Engineer: How does a small helical binder cover a greasy patch of helix and strand while also suiting the charged and polar groups around its rim? That is the problem posed by this site on a DUF4019 domain-containing protein from Pseudomonas.

The target sequence is: MKRFAVLWCSLALLSGCDISFNQNTPKVTATDPGTPQQQQQVFDTARAFLALLDAGTAQMTWPAVSPVLQAKTSQQVWVTSLKGLRLGLGSFQKREPVALGFIDQLPDAPAGNYAVIEFASTFAMTTVQEKVILRDDDKHWGIAGYFVHKRVDFADQDKKAP

The starting minibinder, 79 residues long, is: DEAELVRRIEQLLEALRRYLEARARGDSEEKIQRNLRNLKRAYRRAYRAYEEYYRAKGDKWTKRMAKGFFDAIEDVINQ

Here is the predicted structure of the unmutated complex.
Amino acid sequence: MKRFAVLWCSLALLSGCDISFNQNTPKVTATDPGTPQQQQQVFDTARAFLALLDAGTAQMTWPAVSPVLQAKTSQQVWVTSLKGLRLGLGSFQKREPVALGFIDQLPDAPAGNYAVIEFASTFAMTTVQEKVILRDDDKHWGIAGYFVHKRVDFADQDKKAP
Amino acid sequence: DEAELVRRIEQLLEALRRYLEARARGDSEEKIQRNLRNLKRAYRRAYRAYEEYYRAKGDKWTKRMAKGFFDAIEDVINQ
């Protein structure tokens, strides 16, 4: 039973690369679980970042961004994109962590030590999966990515019309 | 360029805000559809600016993140 649906969403839309990265990251089976200390550091960092977004203060996130990401984008592009992502969701209601893993290779990203955290999140207008990506830069976890997409979970699949 | 991309994204956000506010107020279907058409137009303009900007920059990772932003807005449009 092949799960091409996991890799499906963007194959036809981009230059032949697997760009379904947002939807494939939660299913990286080779992801290292890390130590409890690493897990706690990454959770605390991700939650602090998300709290700034929930408060409508996306501009305050820039100092927490990994230097590698800062070198590849601008503060203006970063902040305006985050404001847009969050505006479409409505006010934050609740969030539950659902996955955490460590990996040293992400598609299209520079080599490095990454943490990927997923949350199942409820906002006024929709339920989503939030994915926060962190990079370890000299023993400091900085934000390296943030992705949001509609969540399809087991409960929803039990109620699907098909 | 970056300034054009930011300007188009800001215009998209304003169109998105107007559309969401019209829905929240329970405006007439005609007003909601007008705001939705404006949002779709702003989306297409911002998306073209995004493609132009990242074609010049060449960085695949930040392009992928920006694509996620546009995908999220498209989901709102398609509700």

Analyst: The structures here are predictions, and every verdict on binding is drawn from them rather than from a measurement. Each step is compared with the parent sequence, meaning the best design up to that point.

Engineer: Take A66V, in the binder's third helix. The alanine has no steady contact with the target. What does valine do?

Analyst: Predicted binding is stronger, and A66V enters the parent sequence. Valine only grazes V77 and S81 on a target helix, but binder T62 now meets target T73 and binder M65 reaches target W78, while contacts with target M125 and L85 drop away. The extra nonpolar bulk probably fills a gap and adjusts how the helix sits.

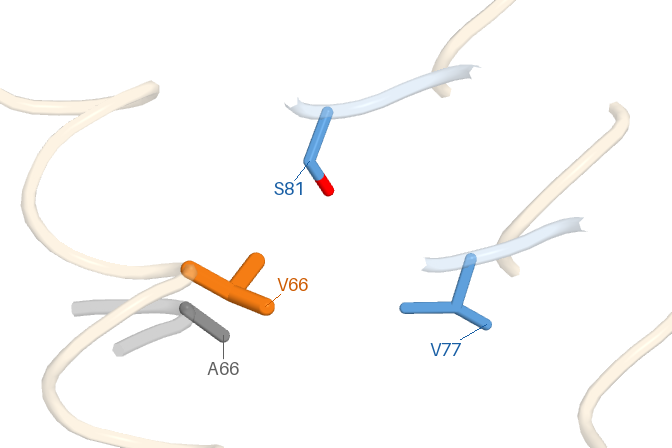
A66V beside target V77 and S81, with the old side chain gray, the new one orange and target residues blue. The close-ups each come from a single predicted structure, whose polar contacts are dashed; the text follows the consensus of the predictions, so the two can differ.

Engineer: Binder D59, in the loop before the third helix, lies against target K72 and forms a salt bridge with it. What about D59Y?

Analyst: It weakens predicted binding, so aspartate stays. Tyrosine still rests against the lysine, but it has no negative charge, and the salt bridge disappears. Contact with an aromatic ring apparently cannot make up for the lost ion pair.

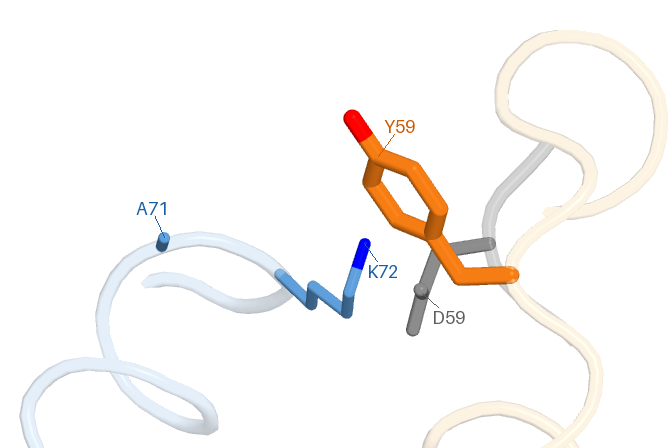
D59Y with target A71 and K72.

Engineer: In the third helix, binder R64 pairs with target D108 and leans on target F147. How does R64P fare?

Analyst: Predicted binding is weaker, and the replacement is dropped. Proline touches target F21 in place of those partners. Binder W61 shifts from target L106 toward V68 and L69, and binder D59 loses its salt bridge. Proline lacks the backbone amide hydrogen that a helix uses, so it may distort this whole stretch.

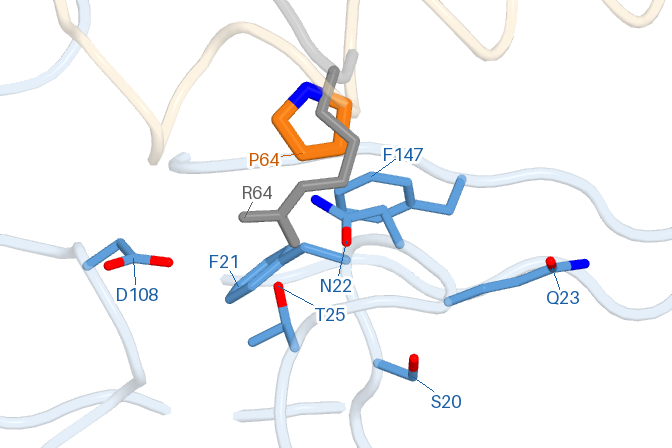
R64P among target residues including F21, D108 and F147.

Engineer: R25N replaces an arginine in the binder's first helix that has no lasting target contact. Does it matter?

Analyst: Predicted binding is about the same, so the parent sequence stands. Asparagine finds no partner either, which probably explains the indifference. Contacts gained elsewhere, such as binder L20 with target M125, bring no clear benefit.

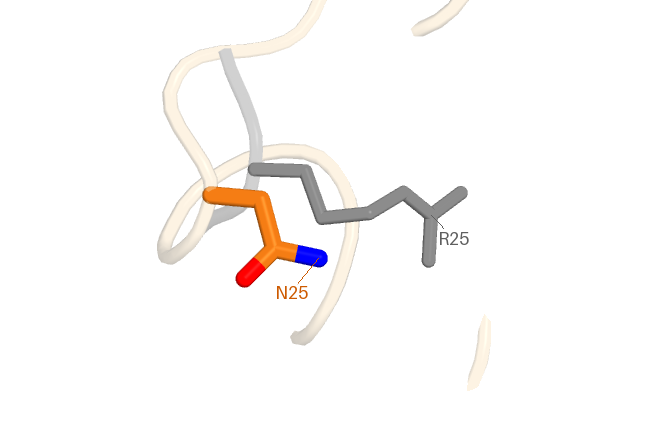
R25N, with no target residue near enough to draw.

Engineer: Binder T62, early in the third helix, sits against target loop residues K72 and T73. What follows from T62S?

Analyst: Little changes in predicted binding, and threonine is retained. Serine lacks the methyl group and merely brushes the same residues, while binder F69 regains target L85, among other small shifts. The methyl group seems dispensable.

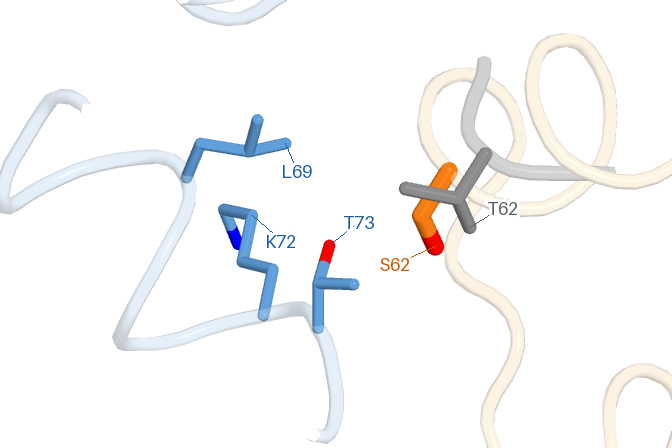
T62S with target L69, K72 and T73.

Engineer: At the start of the first helix, binder E2 hydrogen-bonds to target S74 and touches target V77. What happens with E2P?

Analyst: Predicted binding holds level, and the replacement is not carried forward. Proline rests on S74 without the hydrogen bond, and binder V6 picks up target V77. A helix generally accepts proline in its first turn, which may be why it is tolerated here.

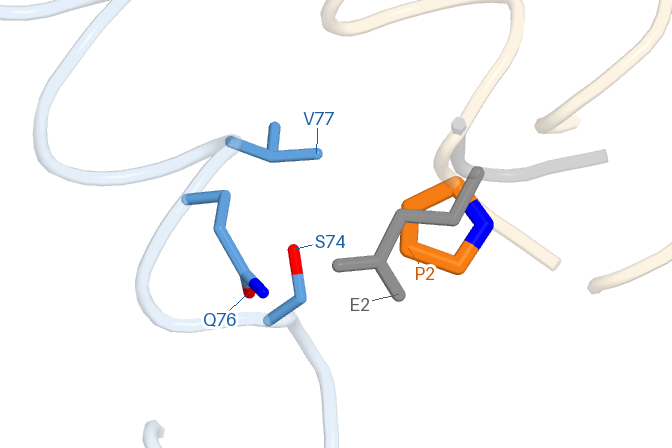
E2P near target S74, Q76 and V77.

Engineer: Binder K57, in the second helix, donates a hydrogen bond to the backbone of target K72. What is the effect of K57A?

Analyst: There is no real change in predicted binding, and the parent sequence keeps lysine. Alanine has no steady target contact, so the lost bond appears to be worth little, perhaps because water can satisfy the same backbone group.

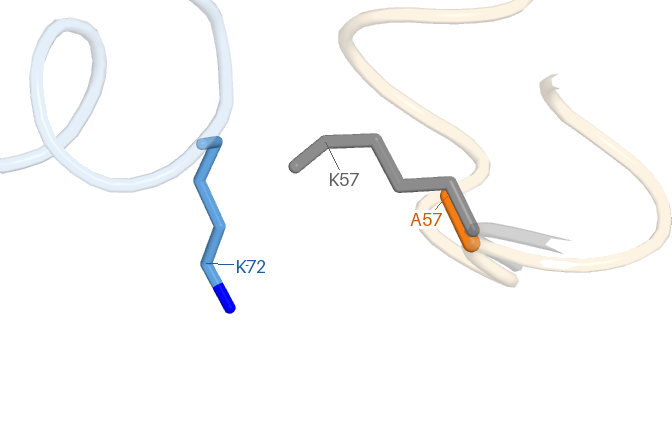
K57A beside target K72.

Engineer: E2R reverses the charge of the binder glutamate that meets target S74 and V77. How does that step go?

Analyst: This one comes out weaker in predicted binding and is set aside. Arginine touches both residues without the hydrogen bond, but proline gives up that bond harmlessly. A likelier cause is the added positive charge, or the accompanying loss of the salt bridge between binder D59 and target K72.

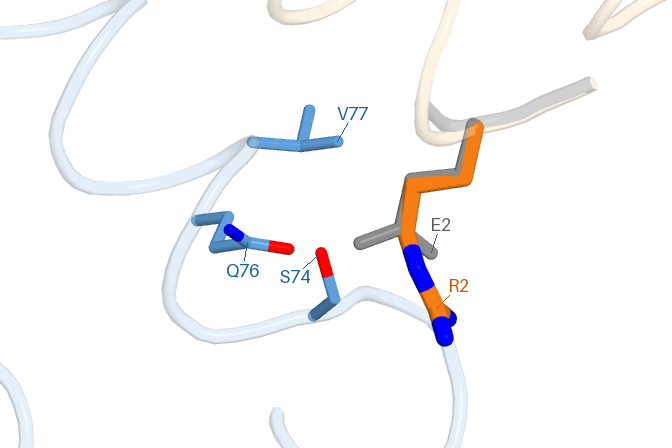
E2R near target S74, Q76 and V77.

Engineer: Binder K60 opens the third helix and touches target D108. What does K60R offer?

Analyst: Predicted binding is essentially unchanged, so lysine remains. Arginine keeps the contact and adds a salt bridge to D108. On this target loop, the attraction may only just repay the cost of stripping water from the charges.

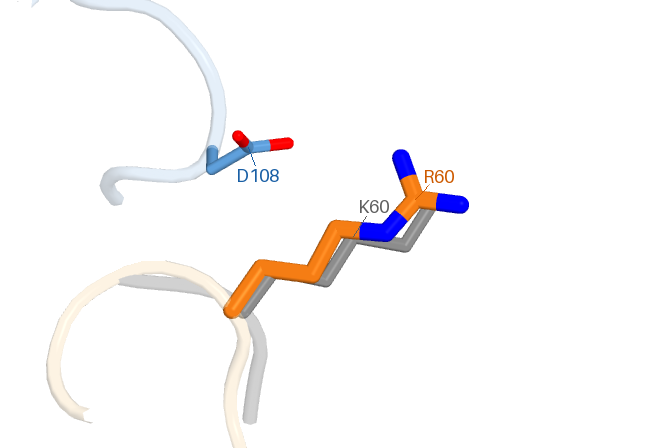
K60R beside target D108.

Engineer: R64E puts an acid where the binder's arginine pairs with target D108 and contacts target F147. What is the result?

Analyst: Stronger predicted binding, and R64E joins A66V in the parent sequence. Glutamate stays against F147 without the salt bridge. Farther along, binder V66, F69 and A72 gain contact with target S81, L85 and G88 respectively, while binder K60 and T62 let go of target D108 and T73. Release from D108 may let the helix settle against the target's helix. Proline also gives up that bridge, but glutamate can do so while preserving a regular helical backbone.

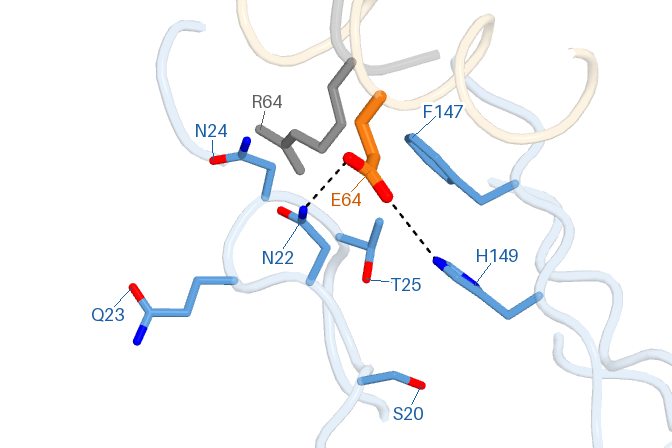
R64E among target residues including N22, F147 and H149.

Engineer: Binder Y50, in the second helix, makes no consistent contact with the target. And Y50K?

Analyst: With lysine, predicted binding is weaker, so tyrosine stays. Lysine has no steady target partner either, yet binder V66 and A72 draw back from target S81 and G88, and binder L13 meets target K83. Direct contacts do not explain this result. The ring may help hold the binder's own helices in position.

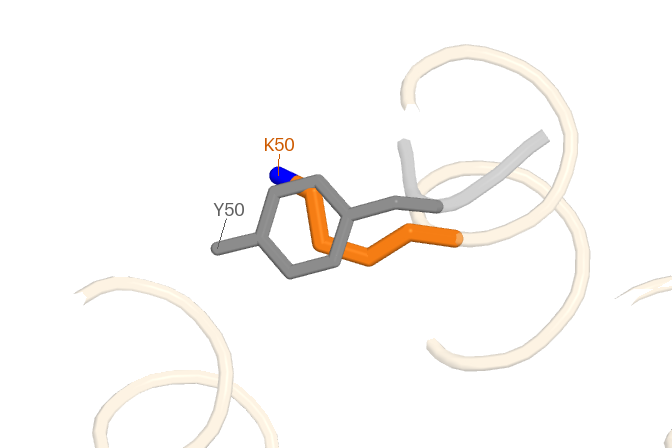
Y50K, with no target residue close enough to show.

Engineer: R23Y is in the binder's first helix, where this arginine has no stable hold on the target. Does an aromatic ring change anything?

Analyst: Predicted binding stays where it is, as does the parent sequence. Tyrosine makes no steady contact and nothing shifts elsewhere, suggesting that the position lies outside the working interface.

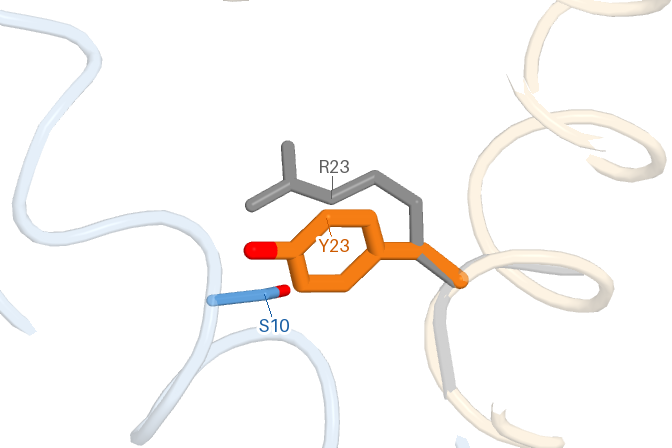
R23Y near target S10, with the old binder laid onto the new pose.

Engineer: D59Q puts a neutral amide in place of the binder's loop aspartate, the salt-bridge partner of target K72. How does it compare?

Analyst: It is predicted to bind more weakly and is not kept. Glutamine lies against K72 and hydrogen-bonds to its backbone, but forms no ion pair. Since tyrosine and glutamine both keep contact and both fall short, the negative charge is probably what counts.

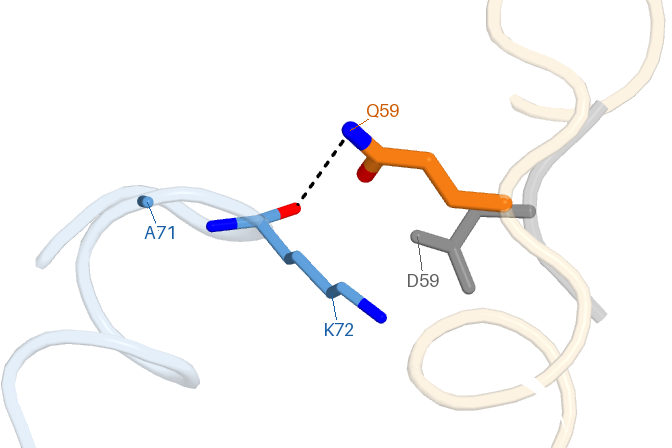
D59Q with target A71 and K72.

Engineer: Binder L13, midway along the first helix, rests on target G84. What comes of L13T?

Analyst: Predicted binding becomes stronger, and L13T is carried forward. Threonine still covers G84, and binder V6, I9 and E10 gain contacts with target V77, S81 and T80 respectively. Some third-helix contacts fade, including binder V66 with target S81. Glycine lets a neighbouring helix come close, and a shorter side chain opposite it plausibly takes advantage of that.

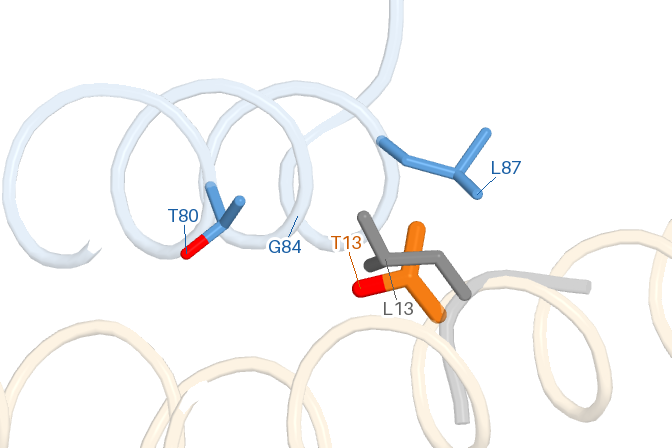
L13T facing target T80, G84 and L87.

Engineer: Binder A72, in the third helix, only skims target L85, G88 and L89. What does A72I do there?

Analyst: It leaves predicted binding about the same, so alanine is retained. Isoleucine nestles against those residues and target V148, and binder D75 gains a salt bridge to target K150. The contacts do not explain why this brings no gain.

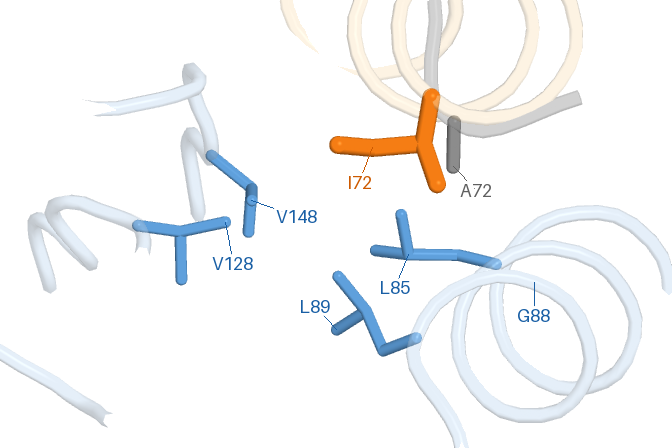
A72I with target L85, G88, L89, V128 and V148.

Engineer: E2V makes binder position 2 nonpolar, replacing the glutamate that bonds to target S74 and touches V77. Where does that land?

Analyst: Level with the parent sequence in predicted binding, and glutamate stays. Valine makes only glancing contact with those residues. As with proline, neither the hydrogen bond nor the negative charge looks necessary.

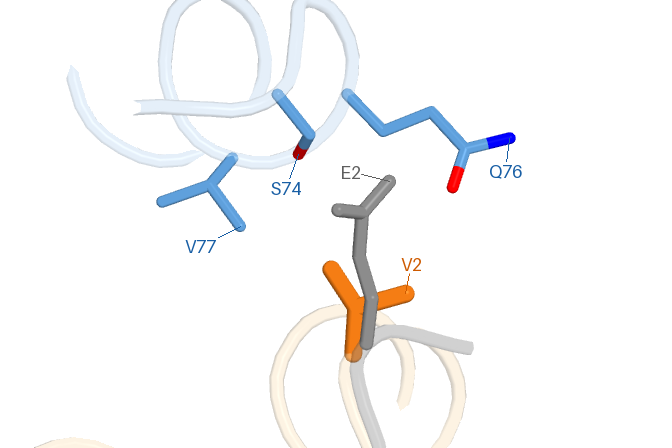
E2V near target S74, Q76 and V77.

Engineer: Which design ranks highest overall?

Analyst: The one carrying L13T/R64E/A66V. Its predicted binding is far stronger than that of the starting design, and its interface is modelled with confidence.

Its sequence is: DEAELVRRIEQLTEALRRYLEARARGDSEEKIQRNLRNLKRAYRRAYRAYEEYYRAKGDKWTKEMVKGFFDAIEDVINQ

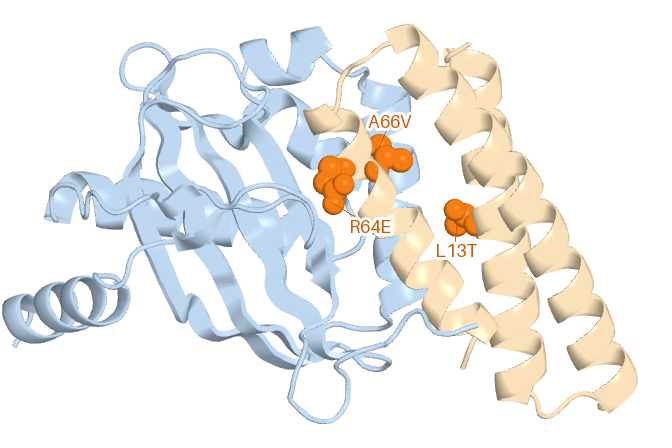
The whole final complex, with the target pale blue, the binder pale orange and the side chains of L13T/R64E/A66V as orange spheres.

Engineer: So what does this target want from a binder?

Analyst: The predictions favor a nonpolar centre supplied by the third helix. Binder W61 lies among target F21, L106, A109, I133 and F147 and hydrogen-bonds to the backbone of target A144. Binder M65 meets target L69, W78, G145 and F147, and binder F69 covers target G84 and L85. From the first helix, binder V6, I9, L16 and L20 follow the target helix from Q76 to L87. None of these binder positions is varied, so their importance is inferred from contacts alone.

Around that centre, the predictions favor valine over alanine at binder position 66, the shorter threonine over leucine at 13, and a negative charge at 59 for target K72. At 64 they favor glutamate, which in the final model touches target F21 and F147 and hydrogen-bonds to target H149. They disfavor a neutral residue at 59, proline at 64, arginine at 2 and lysine in place of the tyrosine at 50. An added salt bridge at 60 or more bulk at 72 leaves predicted binding level, so a close fit between the helices seems to matter more than simply adding contacts.